Interviewer: The target is a bacterial acyltransferase, with this sequence: MVQTGKKPKWGLNVFRPLRNGFVRAKWLYYTKFWGMDIDPTASFSLSVRFDKTNPKGLHIGAETYVAFEAAILTHDLTRGLYLHTRIGKRCFIGARSIILPGVEIGDECVIGSGSVVTKSVPPRSLVAGNPAKIIRSDIKIISRYGRMAEGSGHPPTAEFKEVVRPSDGSERVR

The starting design is a 79-residue minibinder: DDDDIAMFVFSGDDEDSLYKQFQYLAKYLKKNGYNAIVDDDGDDAAAVKLTVDGREYYIVFFYDKESNDLFVVLYEDEQ

In silico complex, binder last:
């Protein structure tokens, strides 16, 4: 117990080339074998759970990151519905979050870890909780993978009529 | 234009049996001068990066628990 003992010495840098290989292989698997619509510039943890029951309903935009054990669902078994779940560009989908079927997440959003997103999210929103609520609006994303400028945005306003992107864009996929 | 991508599916094996086959392949590649680098994700996937005639390739194995199948993806690393 010589040093602070926080992190392995040979850490992520030693395995970065092979980790990119795993991610590339999973991307090929999801897009070429399952037919999921995942932008080639998007990235994700190897432990993500993309819904294979309705793979054509899964859509992930450019430069978005989906973190550890996050789930993106595209089918509603209780209603027998096969829906389109869409995630925009430059988003961060937090670890162990759940995106429910038919949800549309706008561009440049940050979904807090452990969130359950039950309704569509307008662009440039920080949301968190179960069920997720908008914590900040008009956040500023400064780089890929949803990297947010510290302290950006403001508390949400009271008017919500246009909070949800047209959820009518969701359609059945059979 | 020279994107060599191959996918293979092997059915009917359990995860442990398939991981042992991966280990055997990795050992063979190292022994035969392919400069193989081996890694796994600690769960259901493993990879080998190897060099053939100056080109780098990945062979990635991952187990799909839903279908009880092993998927193997072979592709060339971008230079």
């Amino acid at each position: 117990m010589v040093q602070t003992g926080k992190k392995p010495k040979w850490g992520l840098n030693v395995f970065r080339p092979l980790r990119n290989g795993f991610v590339r292989a999973k991307w090929l698997y999801y897009t070429k074998f399952w037919g999921m619509d995942i932008d080639p510039t998007a990235s994700f943890s190897l432990s993500v759970r993309f819904d294979k029951t309705n793979p054509k309903g899964l859509h992930i935009g450019a430069e978005t990151y989906v973190a550890f054990e996050a789930a993106i669902l595209t089918h509603d078994l209780t209603r027998g519905l096969y829906l389109h779940t869409r995630i925009g560009k430059r988003c961060f989908i937090g670890a162990r979050s759940i995106i429910l079927p038919g949800v549309e997440i706008g561009d440049e959003c940050v979904i807090g870890s452990g969130s359950v997103v039950t309704k569509s999210v307008p662009p440039r929103s920080l949301v968190a909780g179960n069920p997720a609520k908008i914590i900040r609006s008009d956040i500023k994303i400064i780089s890929r993978y949803g990297r947010m400028a510290e302290g950006s945005g403001h508390p949400p306003t009271a008017e919500f009529k246009e909070v949800v992107r047209p959820s009518d864009g969701s359609e059945r996929v059979r | 234009d020279d994107d060599d991508i191959a996918m293979f599916v092997f059915s009917g094996d359990d995860e442990d049996s398939l991981y042992k086959q991966f280990q055997y392949l990795a050992k063979y590649l190292k022994k035969n001068g392919y400069n193989a680098i081996v890694d796994d994700d600690g769960d259901d996937a493993a990879a080998v990066k190897l060099t053939v005639d100056g080109r780098e390739y990945y062979i990635v194995f991952f187990y799909d628990k839903e279908s009880n199948d092993l998927f193997v993806v072979l592709y060339e690393d971008e230079q």

Which part of the target concerns us?

Designer: A helical stretch from Asn20 to Trp34, where aromatic and aliphatic side chains mix with basic ones, and the loops nearby. Every structure and binding effect here is computed rather than measured. Each mutant is made from the best design so far, the reference, and compared with it.

Interviewer: Following D39N+A45K, how does the binder compare with the reference?

Designer: It is predicted to bind worse, so the starting design stays. Strand 2 loses a negative charge and strand 3 gains a positive one, which may suit a basic site poorly. But neither design has a reliable pose, so that is conjecture.

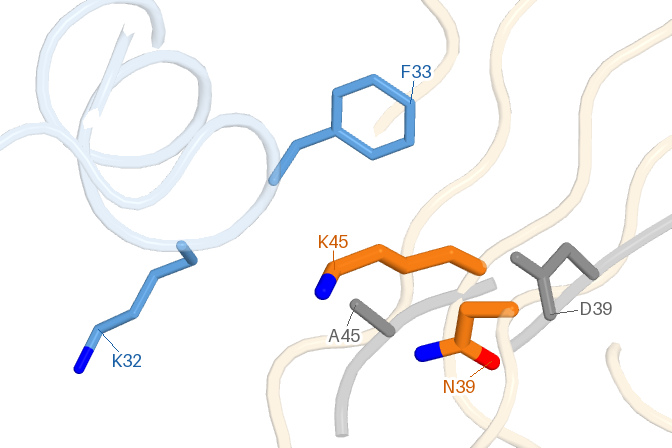
D39N+A45K near target Lys32 and Phe33, with the old binder laid onto the new pose, old side chains gray, new ones orange and target residues blue. Dashes in these pictures mark polar contacts in a single prediction; the description keeps to bonds found in a majority of the models.

Interviewer: Claim: the I5V+F71L mutant is a better binder. Agree or disagree?

Designer: Disagree; it's predicted to be about equal, and isn't kept. Both side chains, on strands 1 and 5, shrink but stay hydrophobic. How the binder docks remains uncertain.

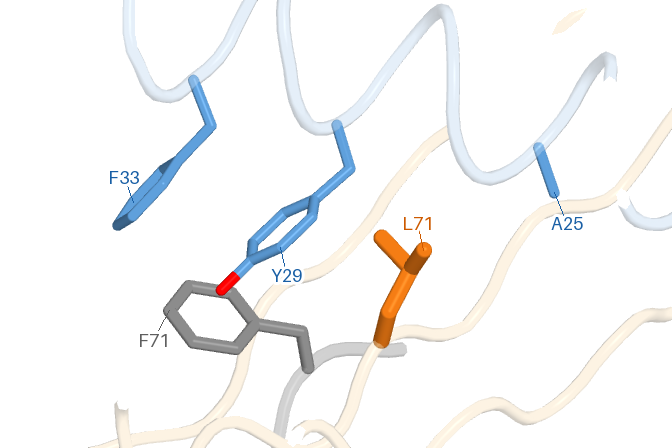
F71L with target Ala25, Tyr29 and Phe33.

Interviewer: Is F62W+E66I a weaker or stronger partner for the target?

Designer: Weaker, the prediction says. A ring on strand 4 grows and a loop acid turns hydrophobic, but there are no trustworthy contacts to explain the loss.

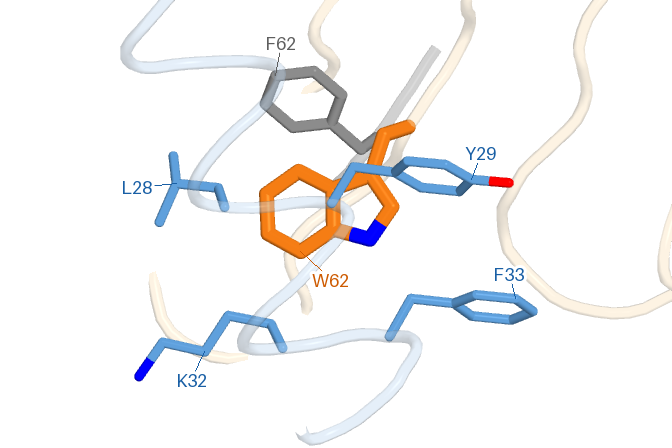
F62W with target Leu28, Tyr29, Lys32 and Phe33, the old binder laid onto the new pose.

Interviewer: Would I5L+Y75D be considered an affinity-maturing change?

Designer: No, it erodes predicted affinity. The strand 1 mutation is conservative, while strand 5 trades a ring for a carboxylate, which tends to suit strands poorly. With docking unresolved, I can't assign blame.

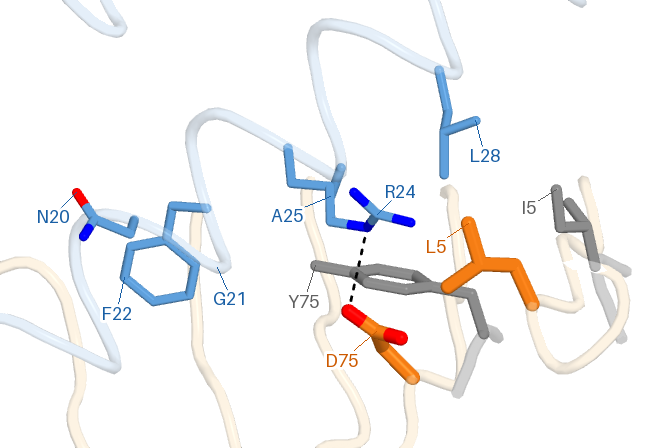
I5L+Y75D with target Gly21, Arg24, Ala25 and Leu28.

Interviewer: What's M7F+F71L likely to do to binding?

Designer: Likely nothing, by the prediction, so the reference stands. Strand 1 gains a ring and strand 5 loses one, still without a convincing pose. Both pairings of F71L come out level, suggesting that the binder's Phe71 ring is dispensable here.

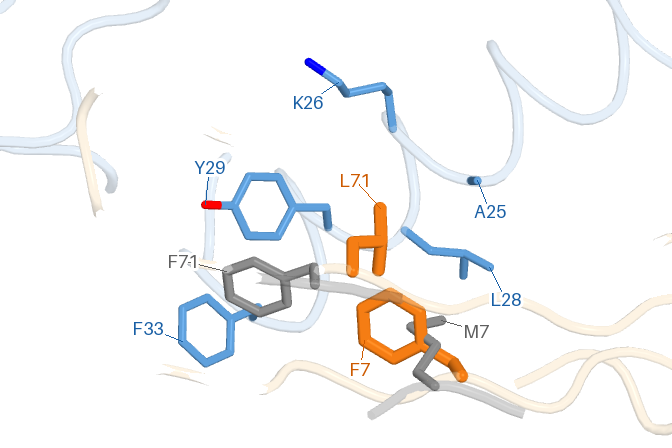
M7F+F71L with target Ala25, Leu28, Tyr29 and Phe33, the old binder laid onto the new pose.

Interviewer: After D4P+Y58L, does binding go down?

Designer: Yes, computed binding goes down. Proline stiffens the opening loop and removes a charge, and strand 4 loses a ring. No dependable interface shows which matters.

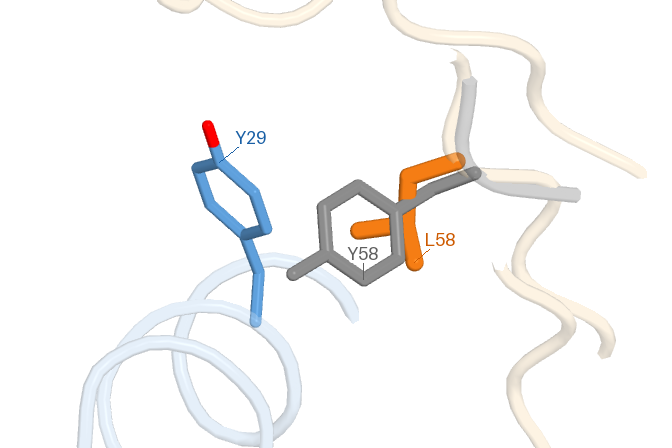
Y58L with target Tyr29, the old binder laid onto the new pose.

Interviewer: How does A46M+F62A compare with the reference?

Designer: It is expected to bind worse. Strand 3 gains bulk while strand 4 is cut back to a methyl group. That may remove useful hydrophobic surface, though the binder's placement is too uncertain to tell.

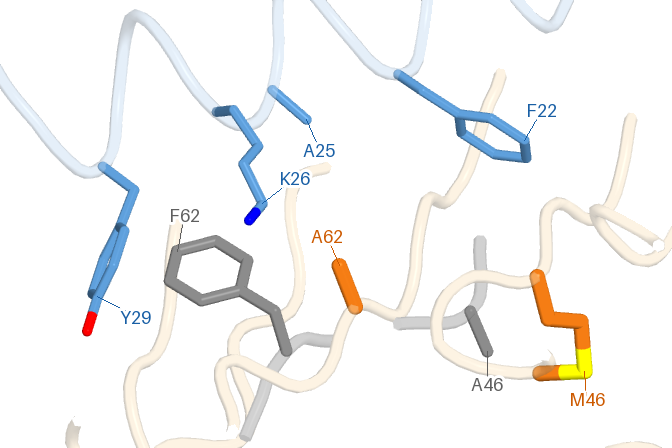
A46M+F62A with target Phe22, Ala25, Lys26 and Tyr29.

Interviewer: Claim: D64M+E66R improves on the reference. Do you agree?

Designer: I disagree; modelled binding is worse. Two acids go, from strand 4 and the following loop, and an arginine arrives. Repulsion from the target's basic residues is plausible, but no firm pose confirms it.

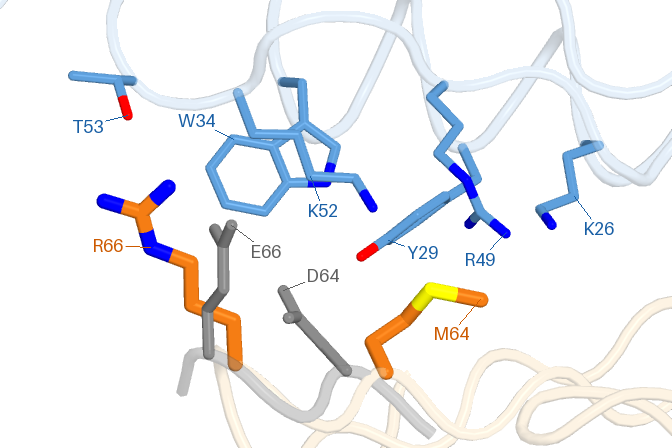
D64M+E66R with target Lys26, Tyr29, Arg49 and Lys52.

Interviewer: Is A47I+V60N a weaker or stronger partner?

Designer: Weaker, it appears from the prediction. Strand 3 gains a branched side chain, and strand 4 swaps a strand-friendly valine for polar asparagine. Contacts again offer no explanation, and the starting design remains the reference.

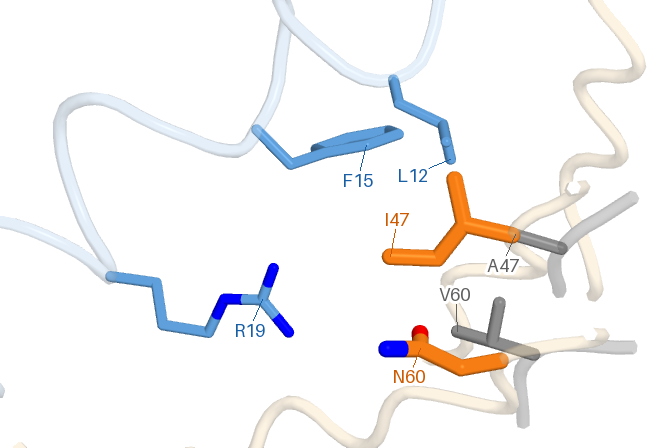
A47I+V60N with target Leu12, Phe15 and Arg19, the old binder laid onto the new pose.

Interviewer: Would D4F+S67E count as affinity maturation?

Designer: Yes, predicted affinity rises by a large margin, and this becomes the reference. Where there was no clear pose, there now is one, with both mutated loops touching the target. The binder's Phe4 rests on target Leu28, and its Glu67 lies against target Trp34 and Lys52. A ring suits a leucine surface, and an acid suits a lysine's neighborhood, although no salt bridge is modelled there. Either mutation, or both, could be responsible.

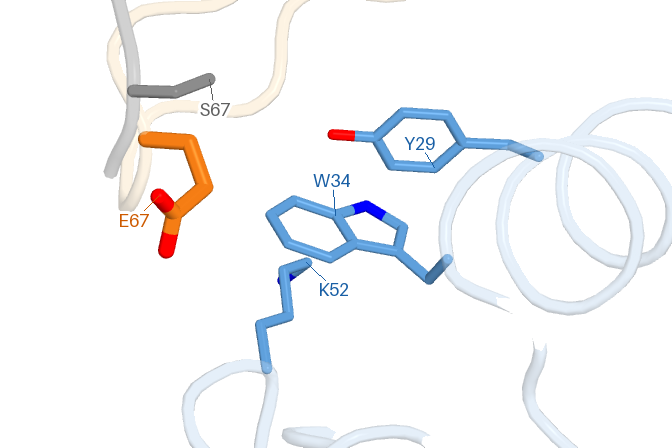
S67E with target Tyr29, Trp34 and Lys52, the old binder laid onto the new pose.

Interviewer: What's D41L+Y58W likely to do?

Designer: Likely diminish binding greatly, so it is dropped. In the reference, the binder's loop residue Asp41 just grazes target Phe22, and its Tyr58 on strand 4 sits against target Leu18 and Gly21. The mutant has no reliable pose. Tryptophan may be too bulky so close to the helix backbone, or the lost acid may matter.

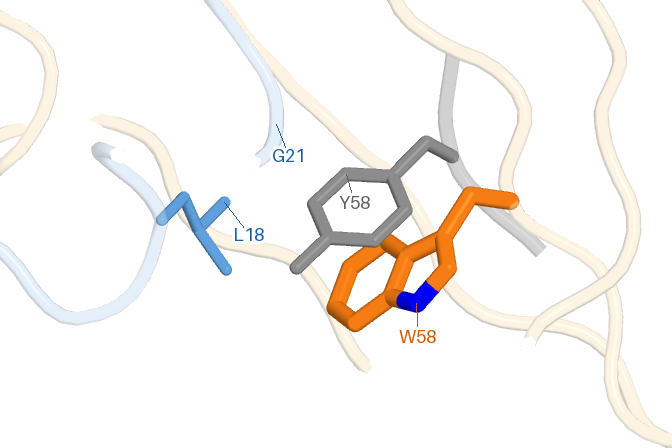
Y58W with target Leu18 and Gly21, the mutant laid onto the earlier design's pose.

Interviewer: After V9L+A26G, does binding go down?

Designer: Yes, it falls in the prediction, and the reference stays. Binder position 9, on strand 1, touches target Phe33 as either valine or leucine, and position 26, in helix 1, has no lasting contact either way. However, the binder's Met7 leaves target Tyr29 and Phe33 for Lys32, and its Val73 loses target Leu28. The longer leucine may displace its neighbors, or glycine may loosen the helix.

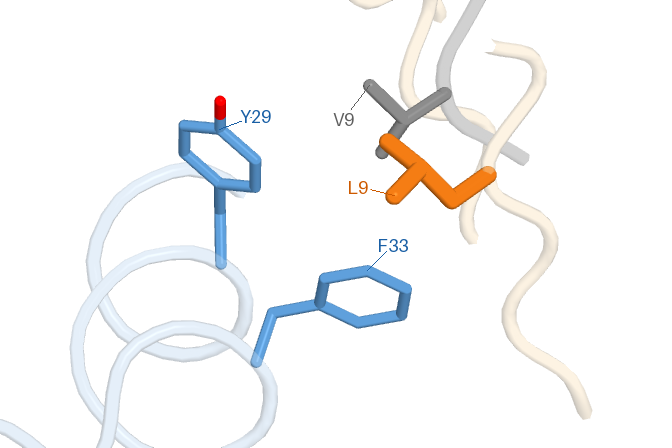
V9L with target Tyr29 and Phe33.

Interviewer: Following I37E+F71P, how does the binder compare?

Designer: It is predicted to bind better, and both mutations carry forward. On strand 2, Ile37 touches target Leu18, whereas Glu37 finds no steady partner. On strand 5, proline keeps the phenylalanine's contact with target Tyr29. The binder's Asp41 settles against target Phe22, but its Lys49 loses target Leu18 and its Tyr58 loses target Gly21. These contacts don't readily explain the gain, though extra negative charge may help.

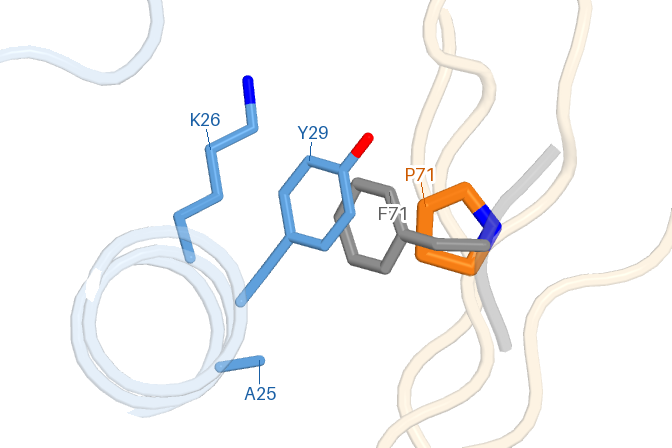
F71P with target Ala25, Lys26 and Tyr29.

Interviewer: Claim: F62L+Y75F is a better binder than the reference. Agree or disagree?

Designer: Agree, it is modelled as binding better and takes over as the reference. Leu62 covers target Ala25, Lys26 and Tyr29, as the phenylalanine does. Phe75 gives up the tyrosine's hydrogen bond to the backbone of target Gly21, but still lies on Gly21, Arg24, Ala25 and Leu28.

The pose shifts: the binder's Phe4 reaches target Lys32, and its Asp39 touches target Pro17 and hydrogen-bonds to the backbone of target Leu18. Slightly smaller hydrophobic side chains may let the sheet seat better, though I can't separate the two mutations.

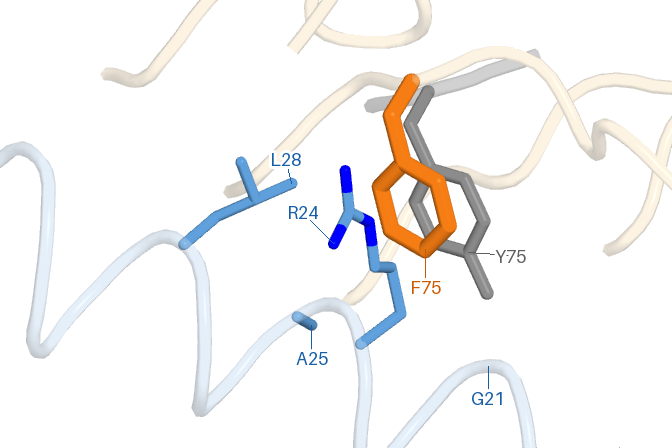
Y75F with target Gly21, Arg24, Ala25 and Leu28.

Interviewer: Is D2I+N68G a weaker or stronger partner?

Designer: Far weaker, as computed, so it isn't adopted. Neither Asp2 in the opening loop nor Asn68 on strand 5 holds a steady target contact in the reference, yet the mutant has no credible pose. Direct contacts can't explain this; lost charge or a floppier backbone might.

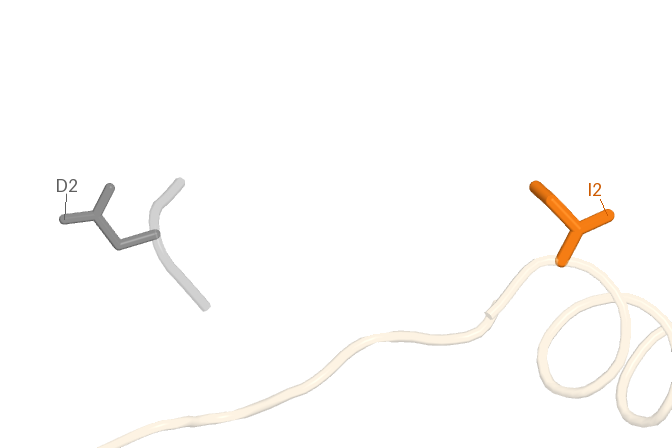
D2I, with the mutant laid onto the earlier design's pose and no target residue close enough to draw.

Interviewer: Which design is best overall?

Designer: The one carrying D4F+I37E+F62L+S67E+F71P+Y75F, predicted to bind far better than the start, with a confident interface: DDDFIAMFVFSGDDEDSLYKQFQYLAKYLKKNGYNAEVDDDGDDAAAVKLTVDGREYYIVFLYDKEENDLPVVLFEDEQ

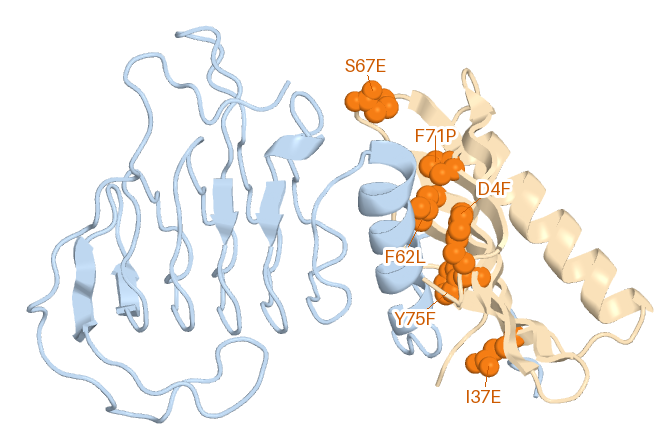
The whole final complex, target pale blue and binder pale orange, with side chains that differ from the start as orange spheres.

Interviewer: What does this target want from a binder?

Designer: The predictions favor a largely hydrophobic sheet laid along its helix. The binder's Ala45, Ala47 and Val60 meet target Phe22, while Leu62, Pro71 and Val73 cover Ala25, Leu28 and Tyr29 between them. Binder Met7 and Val9 meet target Phe33. Rings at binder positions 4 and 75 lie on target Leu28, and one at 58 on target Leu18 and Gly21. The binder's helix adds packing against target Trp10.

Around that core, they favor acids. Binder Asp1 and Asp3 form salt bridges with target Arg24, Asp44 with Lys26, Asp64 with Lys52, and Glu66 with Arg49 and Lys52. Binder Asp39 hydrogen-bonds to target Asn13, and Asp64 and Asp69 to target Tyr29.

They lean against stripping those acids, adding positive charge, introducing glycine, putting tryptophan at 58 or 62 or alanine at 62, and placing polar residues at 60 or charged ones at 75. Each warning comes from paired mutations, so all are tentative.